Scientist: The target is sporulation protein YqfC from Bacillota, possibly just one domain of it: MGKGRMILQRLADGADLSAEPLPGQPIVEIAGDRRVLIENHFGVKEYSREKIGVKVKYGLVCVCGCNLELIRMTKEQLIISGRIDAVTLIRRG

The starting binder is an antibody Fv: VH: QVQLQESGAGLVKPSETLSLTCGVAGGSINDFFLSWIRQPPGKGLEWIGEIFLAEYTFYNPSLKSRVTISVDTSKSQFSLKLSSVTAADTAVYYCARSDWDEDSIIEFAYWGQGTLVTVSS VL: DIQMTQSPSILSASVGDRVTITCRASQSVGDFLAWYQQKPGKAPTLVIYDASRLASGVPSRFSGTESGTEFTLTISSLQPDDFATYYCQQYMDYLSTFGQGTKLEIK

Backbone model:
């Protein structure tokens, strides 16, 4: 506990405060029931008003719902809006 | 060492179904995106579709109504069926497999050698 | 759809030349762009992925760069084995699309 706490304190004090995951892993943020934000993605695989699939390092992130739209599609960030019913992490073996 | 090999009939009559199979060696067939791409003679490349985990299919919208891609995991094979073919479907058909880099995906990392399918009476 | 436009359609060059082939996307594709080499009667083979990463086994004379929606494949000193048709391909969008191809031929 002591060594782990000291290491975390040094990281917070001046080290990398990036929200980036381990190499290649996505960050998936669900904001309320209306937005899904995905960073560190490998592009879109499926797009419809009911289902949006996003390629990520472990496989796919599937966002299911109603009236889904990709309101931002950049290298840095995908933002999906609409009624969010489910976010499914589909992992390759 | 990854090897893909297409097989199937090279001549198909108009209005019939084109059917091809790709054998895959060098890893789990379900761990990767497995794709079909075609190239009409003297023309460029067109993505047809792909399948992931033997379940998740993704199709080119222009072909979606006529395309089925499926996996036979026990034979380490995946297949393409393209229904209601016309002369416009004459092409060399390639299968391909993805690969996963440490921080990336390589969409079409390995290709089969291709097989010409001619649609003719 | 994201359209990929290559230029030139045909490029004539001599062994030893530095050559560049350009691919322009109709909208942002980030760095989700690959380059393929295809020789007559053969399948395409991967040269570059993620805009600038060299595929395994590809000679270091090949390189890729990006600026906005414009992507460039460069061969620093052309070798006889490099005469082929080159295709770019974007995989940002759900519909993967290829450029129309650039045929690199001996002058």
């Amino acid at each position: 506990m002591g060594k782990g706490r000291m290491i975390l304190q040094r990281l917070a004090d001046g080290a990398d405060l990036s929200a980036e995951p381990l190499p290649g892993q996505p960050i998936v943020e669900i904001a309320g029931d209306r937005r899904v934000l995905i960073e560190n993605h490998f592009g879109v695989k499926e797009y419809s008003r009911e289902k949006i699939g996003v390629k990520v390092k472990y496989g796919l992130v599937c966002v299911c719902g109603c009236n889904l739209e990709l309101i931002r599609m950049t290298k840095e960030q995908l933002i999906i809006s609409g009624r969010i019913d489910a976010v499914t992490l589909i992992r390759r073996g | 060492q990854v090897q893909l090999q297409e097989s199937g009939a090279g001549l198909v009559k108009p209005s019939e179904t084109l059917s091809l199979t790709c054998g895959v060696a060098g890893g789990s067939i379900n761990d990767f995106f497995l794709s079909w791409i075609r190239q009409p003679p003297g023309k460029g490349l067109e993505w047809i579709g792909e399948i992931f985990l033997a379940e998740y299919t993704f199709y080119n919208p222009s072909l979606k109504s006529r395309v089925t891609i499926s996996v036979d995991t026990s034979k380490s094979q995946f297949s393409l069926k393209l229904s209601s073919v016309t002369a416009a479907d004459t092409a060399v058909y390639y299968c391909a497999r993805s690969d996963w880099d440490e921080d990336s995906i390589i969409e079409f990392a390995y290709w089969g050698q291709g097989t010409l399918v001619t649609v003719s009476s | 759809d994201i359209q990929m436009t290559q230029s030139p359609s045909i490029l004539s060059a001599s062994v030893g030349d530095r050559v560049t082939i350009t691919c322009r996307a109709s909208q942002s594709v980030g760095d989700f762009l690959a380059w393929y080499q295809q020789k007559p009667g053969k399948a395409p083979t991967l040269v570059i992925y993620d805009a600038s990463r060299l595929a395994s086994g590809v000679p270091s004379r090949f390189s890729g760069t990006e600026s906005g929606t414009e992507f460039t494949l460069t061969i620093s000193s052309l070798q006889p084995d490099d005469f082929a048709t080159y295709y770019c391909q974007q995989y940002m969008d759900y519909l993967s699309t290829f450029g129309q191809g650039t045929k690199l031929e001996i002058k």

What does the site look like?

Colleague: It is a stretch of strands and loops rich in positive charge, including target Lys45, Lys55, Lys57, Lys75 and Arg92. Among these lie hydrophobic side chains such as target Phe42, Leu60, Met73 and Ile90. Every structure and binding outcome here is computed rather than measured. Numbering is sequential along each chain, with no antibody scheme applied. Binder residues are labelled heavy or light, and unlabelled ones belong to the target.

Scientist: Does the heavy Phe58→Leu variant, in CDR-H2, bind more tightly or more loosely than the parent sequence, meaning the best design so far?

Colleague: Far more loosely, by prediction. The phenylalanine rests against target Lys45, Glu46 and Leu60, whereas the leucine variant cannot be placed reliably. A broad ring probably covers that surface better than a smaller, branched side chain.

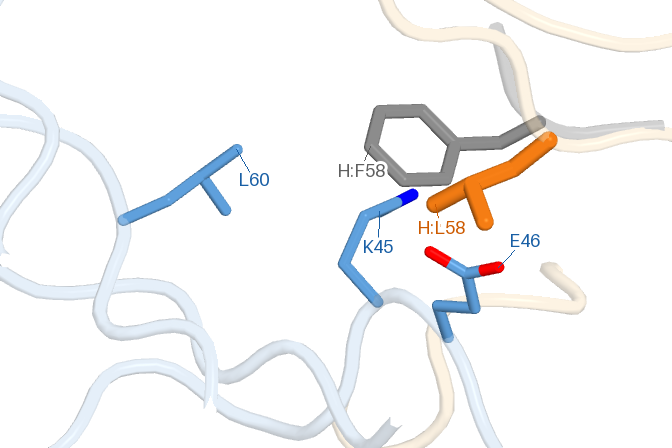
Heavy Phe58→Leu is laid onto the parent pose, with the old side chain gray, the new one orange, and target Lys45, Glu46 and Leu60 blue. Dashes in these pictures mark polar contacts in a single prediction; the text follows the consensus of the predictions, so the two can differ.

Scientist: True or false: heavy Glu107→Pro, in CDR-H3, would outperform the parent sequence.

Colleague: False, it is predicted to underperform badly. The glutamate forms a salt bridge with target Lys45, and no trustworthy pose emerges with proline. Proline both removes the charge and constrains the backbone, so either could be responsible.

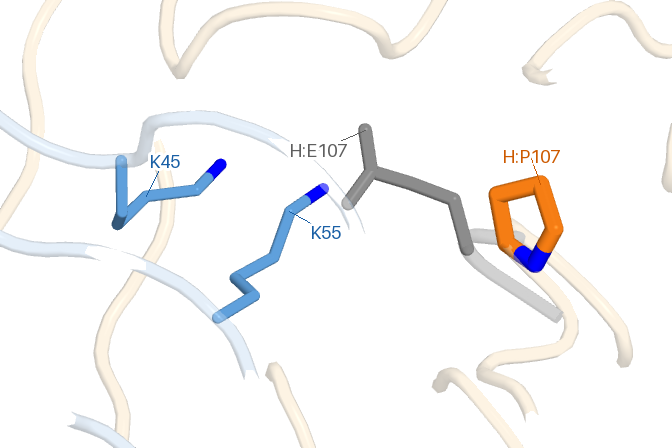
Heavy Glu107→Pro is laid onto the parent pose beside target Lys45 and Lys55.

Scientist: What is your verdict on light Asp31→Asn, in CDR-L1: a help, a hindrance, or neither?

Colleague: A predicted help, and this variant becomes the parent sequence. Asparagine gives up the salt bridge to target Lys75 but still lies against it, and light Phe32 now reaches that lysine too. The extra packing may contribute, though the contacts do not fully explain the gain.

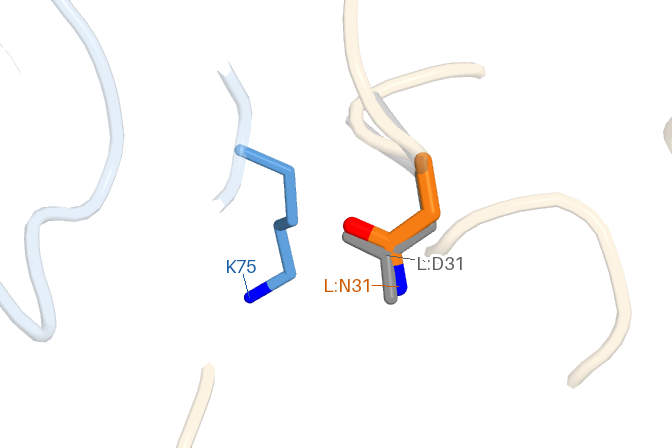
Light Asp31→Asn is shown with target Lys75.

Scientist: Predict the outcome of heavy Trp100→Asp, in CDR-H3, on complex formation.

Colleague: It is predicted to be about unaffected, so tryptophan stays. Packing against target Lys57 and Arg92 gives way to a salt bridge with Arg92. Elsewhere, heavy Asp31 gains a backbone hydrogen bond to Arg92, while some packing around Lys45 and Arg92 disappears. The gains and losses plausibly cancel.

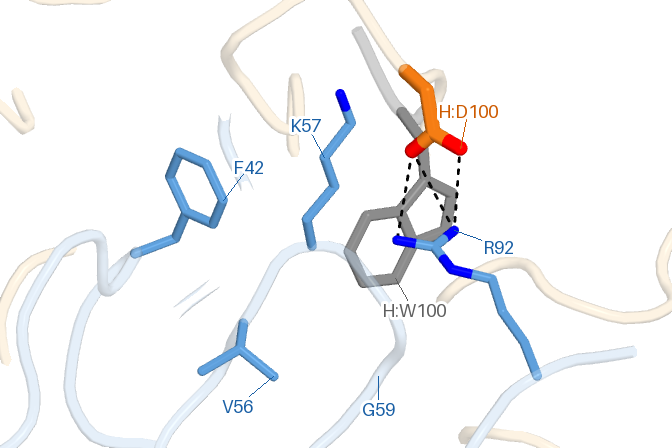
Heavy Trp100→Asp appears among target Phe42, Lys57 and Arg92.

Scientist: How would you describe the impact of heavy Ser98→Asp, also in CDR-H3?

Colleague: Positive, according to the prediction, and it is carried forward. Serine has no consistent partner, while aspartate forms salt bridges with both target Lys55 and Arg92. A short acid seems well suited to these two basic side chains. Nearby, heavy Asn30 and heavy Asp31 gain backbone hydrogen bonds to Gly93 and Arg92 respectively, although heavy Asp31 lets go of Gly93.

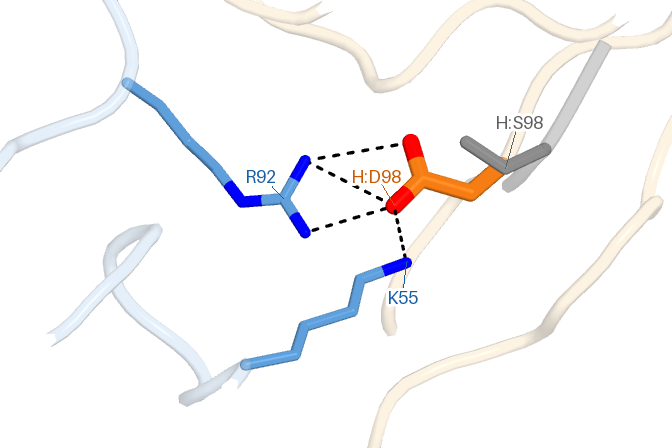
Heavy Ser98→Asp is shown with target Lys55 and Arg92.

Scientist: Does heavy Asn30→Ser, in CDR-H1, make binding tighter or looser?

Colleague: Looser, as modelled. The backbone hydrogen bond to target Gly93 disappears, and serine finds no lasting contact. Heavy Phe33 also slips off Gly59 and Arg92. Because the lost bond joins two backbones, the asparagine side chain may act indirectly, by shaping the loop.

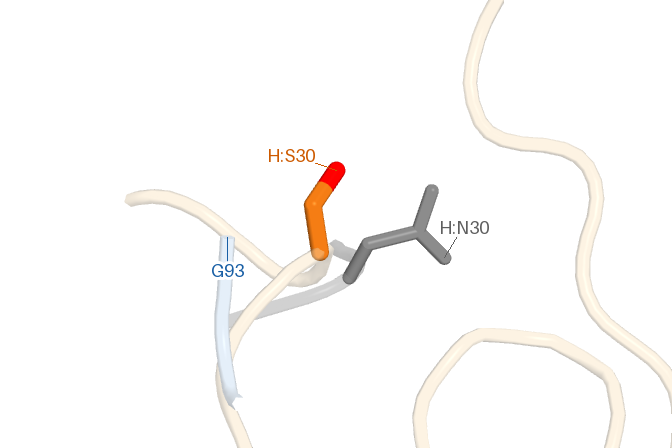
Heavy Asn30→Ser appears beside target Gly93.

Scientist: True or false: heavy Phe33→Val, in CDR-H1, would beat the parent sequence.

Colleague: False, it is expected to fall far behind. The ring touches target Lys55, Gly59 and Arg92, and with valine the binding arrangement becomes uncertain. Lysine and arginine have long hydrocarbon stems that a ring can lie against, and valine is probably too short to span them.

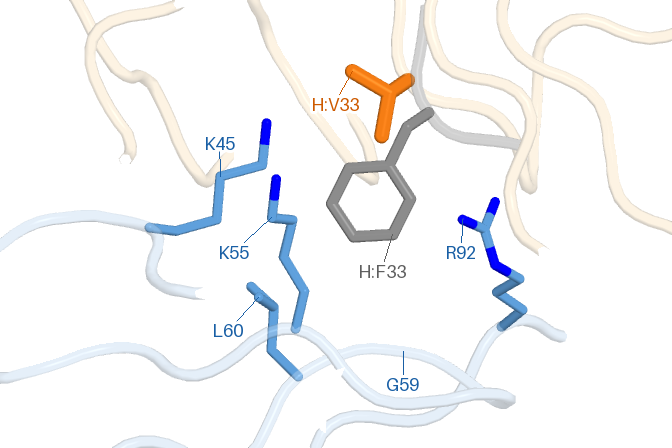
Heavy Phe33→Val is shown among target Lys45, Lys55, Gly59, Leu60 and Arg92.

Scientist: Is light Tyr91→Arg, in CDR-L3, a help, a hindrance, or neither?

Colleague: A hindrance, the prediction says. Tyrosine only grazes target Phe42 and Gly43, while arginine lies against Phe42 and hydrogen-bonds to its backbone. However, heavy Asn30 loses Gly93, and heavy Phe33 trades Gly59 and Arg92 for Leu60. The local gain may come at the expense of the heavy chain's fit.

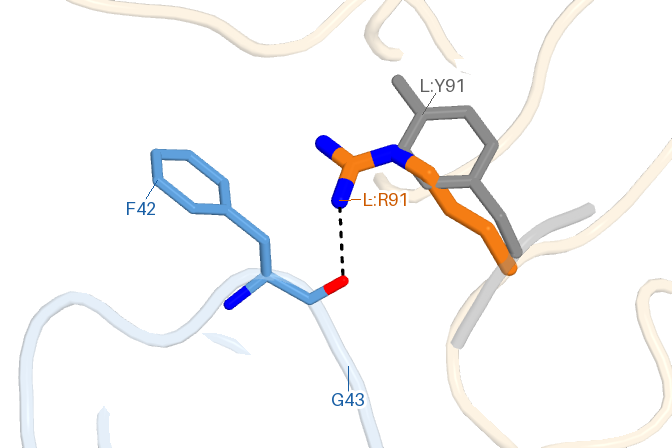
Light Tyr91→Arg appears with target Phe42 and Gly43.

Scientist: What do you predict for complex formation with light Tyr94→Pro, in CDR-L3?

Colleague: Little change is predicted, and the parent sequence stands. Tyrosine makes a backbone hydrogen bond with target Val44 and touches Lys45. Proline lacks that bond but nestles against Val44, Lys45 and Glu46, which may compensate.

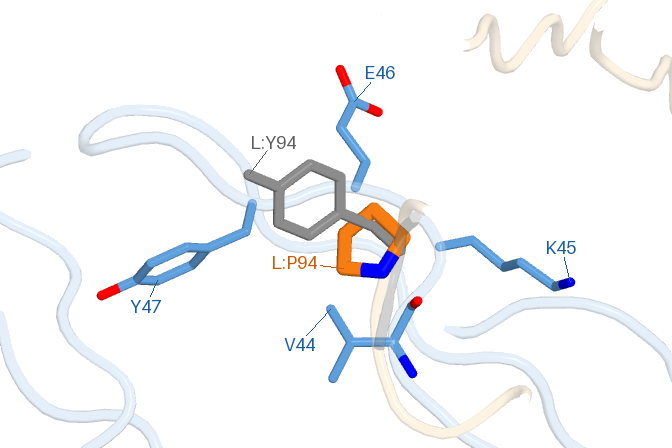
Light Tyr94→Pro is shown alongside target Val44, Lys45, Glu46 and Tyr47.

Scientist: What impact does the neighbouring mutation, light Asp93→Ile, have on binding?

Colleague: Negligible, as computed, so it is not kept. Aspartate just brushes target Val44 and Met73, and isoleucine sits more snugly against both. The hydrophobic match looks sensible, but apparently adds too little to matter.

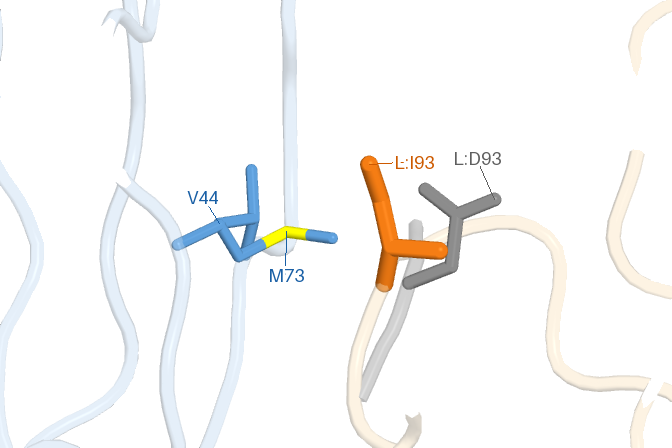
Light Asp93→Ile appears beside target Val44 and Met73.

Scientist: Does the heavy Trp100→Gln variant bind more tightly or more loosely?

Colleague: Neither; it is predicted to bind about as well, and tryptophan remains. Both side chains lean on target Arg92. Together with the aspartate variant, this suggests that the position does not need a large ring.

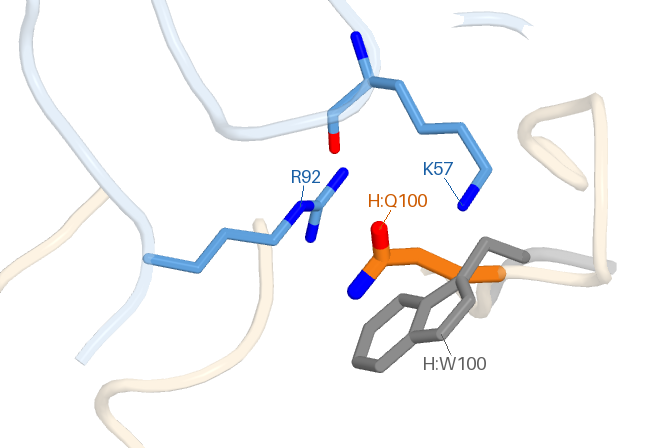
Heavy Trp100→Gln is shown with target Lys57 and Arg92.

Scientist: True or false: heavy Asn30→Gly would outperform the parent sequence.

Colleague: False, it is predicted to underperform. As with serine, the backbone bond to target Gly93 goes, heavy Phe33 leaves Gly59, and heavy Ser104 leaves Phe42. Heavy Asp31 picks up Gly93 without rescuing the result. Two smaller replacements behaving alike supports the idea that asparagine helps position the loop.

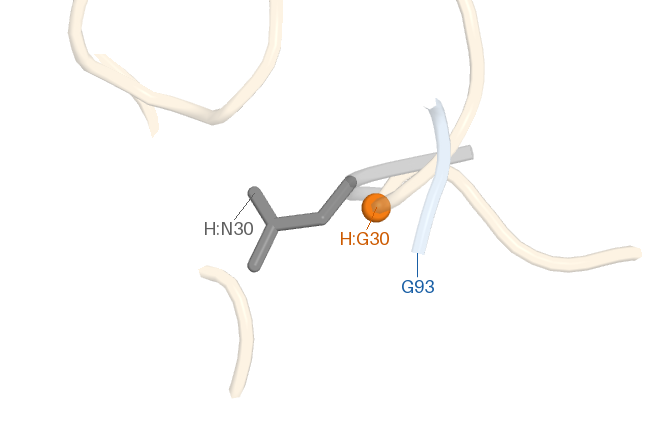
Heavy Asn30→Gly appears next to target Gly93.

Scientist: What is your verdict on light Gly30→Asp, in CDR-L1?

Colleague: A hindrance to predicted binding. Glycine scarcely reaches target Lys75, whereas aspartate contacts Thr74 and Lys75 and hydrogen-bonds to the lysine's backbone. Meanwhile, heavy Ser104 loses Phe42 and light Met92 loses His41. The contacts give no clear explanation, though the loop may benefit from glycine's flexibility.

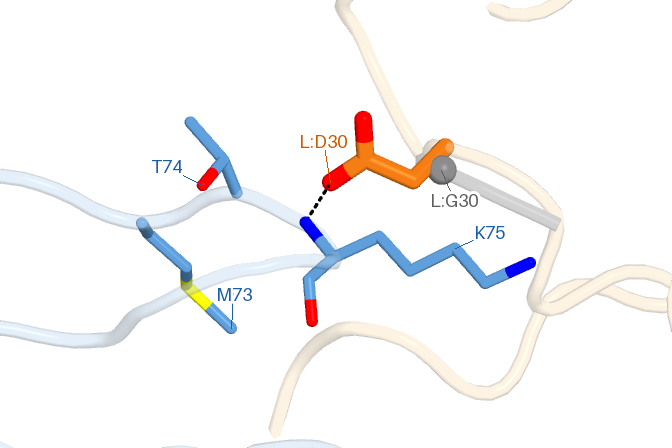
Light Gly30→Asp is shown with target Met73, Thr74 and Lys75.

Scientist: Predict the effect of heavy Asp98→Ala on complex formation.

Colleague: Complex formation is predicted to be strongly disfavoured. Both salt bridges, to target Lys55 and Arg92, vanish, and alanine makes no stable contact in their place. The backbone bonds from heavy Asn30 and heavy Asp31 go too. The acid therefore seems to support the seating of CDR-H1 as well as pairing charges.

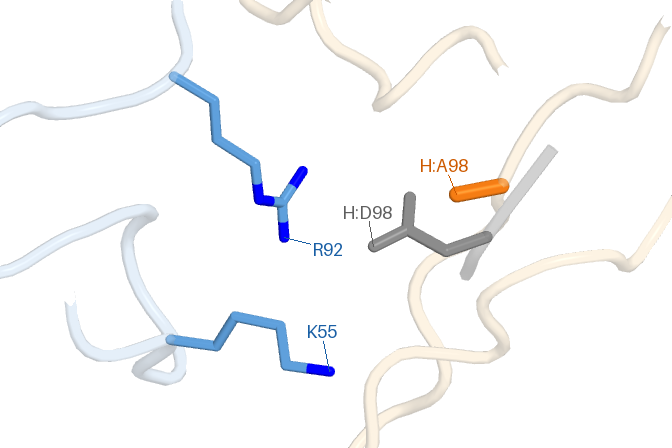
Heavy Asp98→Ala appears with target Lys55 and Arg92.

Scientist: How would you describe the impact of light Asp93→Trp?

Colleague: Positive, by prediction, and it joins the parent sequence. Glancing contacts with target Val44 and Met73 become definite packing against Met73, although light Met92 loses His41. Isoleucine also reaches Met73 and only ties, so hydrophobicity alone seems insufficient. A broad aromatic face may suit the methionine better.

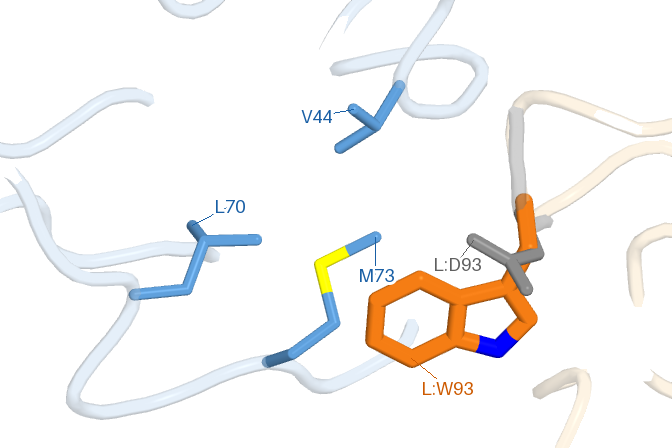
Light Asp93→Trp is shown among target Val44, Leu70 and Met73.

Scientist: Against that parent sequence, does heavy Asp98→Ser bind more tightly or more loosely?

Colleague: More loosely, as modelled. Restoring the starting serine removes the salt bridges to target Lys55 and Arg92, along with the same two CDR-H1 backbone bonds. The drop is less severe than with alanine, but the parent sequences differ, so the two are not directly comparable.

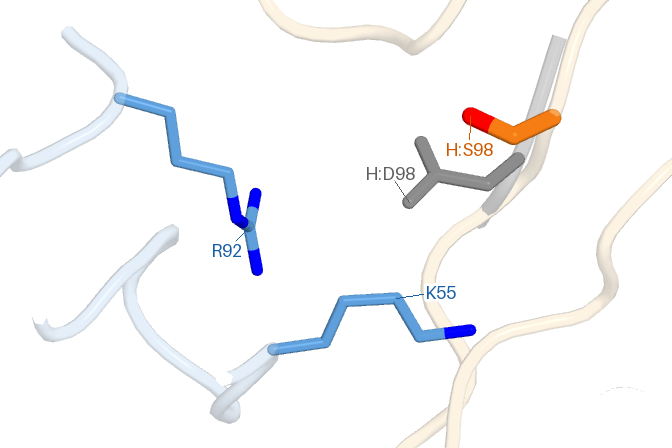
Heavy Asp98→Ser appears beside target Lys55 and Arg92.

Scientist: True or false: heavy Phe33→Asp would outdo the parent sequence.

Colleague: False, it is predicted to do far worse. Aspartate forms salt bridges with target Lys45 and Lys55, but gives up the ring's packing across Lys55, Gly59, Leu60 and Arg92. Heavy Phe52 also loses Ile90, heavy Tyr56 loses Leu60, and heavy Asn30 loses Gly93. Taken with valine, this suggests that neither charge nor a small hydrophobic group replaces the ring's coverage.

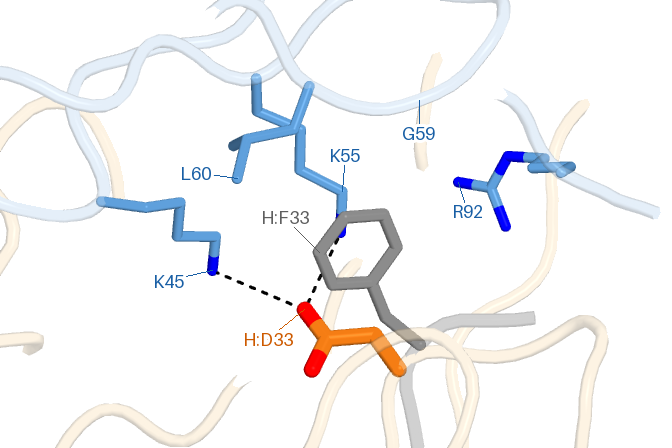
Heavy Phe33→Asp is shown among target Lys45, Lys55, Gly59, Leu60 and Arg92.

Scientist: Is light Tyr94→Arg a help, a hindrance, or neither?

Colleague: Neither, in the prediction, so tyrosine stays. Arginine keeps the backbone bond with target Val44 and the contact with Lys45, but loses Tyr47, while heavy Glu107 loses a salt bridge to Lys55. With proline also tying, this position appears tolerant.

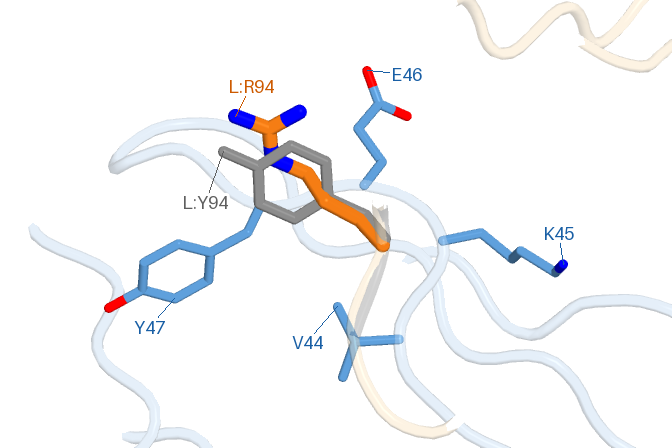
Light Tyr94→Arg appears alongside target Val44, Lys45, Glu46 and Tyr47.

Scientist: Which variant ranks highest overall?

Colleague: The one with light Asp31→Asn + heavy Ser98→Asp + light Asp93→Trp. It is predicted to bind far better than the start, with a confidently modelled interface. Its sequence is: VH: QVQLQESGAGLVKPSETLSLTCGVAGGSINDFFLSWIRQPPGKGLEWIGEIFLAEYTFYNPSLKSRVTISVDTSKSQFSLKLSSVTAADTAVYYCARDDWDEDSIIEFAYWGQGTLVTVSS VL: DIQMTQSPSILSASVGDRVTITCRASQSVGNFLAWYQQKPGKAPTLVIYDASRLASGVPSRFSGTESGTEFTLTISSLQPDDFATYYCQQYMWYLSTFGQGTKLEIK

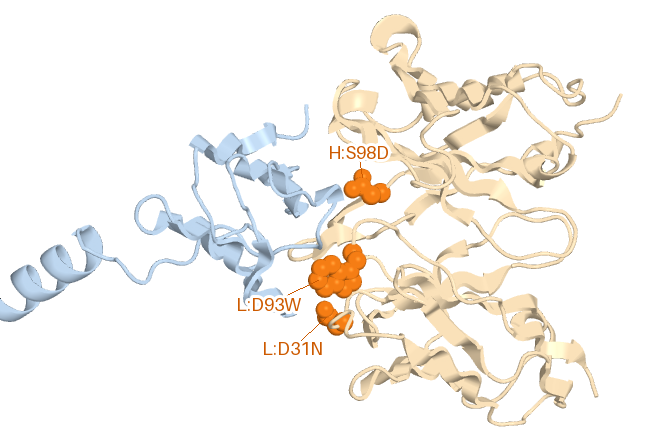
The whole final complex is shown with the target pale blue, the binder pale orange, and the side chains that differ from the start as orange spheres.

Scientist: So what does this target want from a binder?

Colleague: The predictions favour well-placed acids combined with aromatic packing. They favour aspartate at heavy 98, pairing with target Lys55 and Arg92, and glutamate at heavy 107, pairing with Lys45 and Lys55, though only proline is compared there. Phenylalanine is preferred at heavy 33 and heavy 58, covering the surface around Leu60, and asparagine at heavy 30, beside Gly93.

On the light chain, they favour tryptophan at light 93 against Met73, neutral asparagine at light 31 beside Lys75, and glycine at light 30. Heavy 100 and light 94 tolerate quite different side chains.

They argue against shrinking those two phenylalanines or heavy Asn30, removing the acid at heavy 98, and placing proline at heavy 107 or arginine at light 91. They also discourage adding an acid simply because a lysine is near: aspartate improves predicted binding at heavy 98, but is the poorer choice at heavy 33, light 30 and light 31.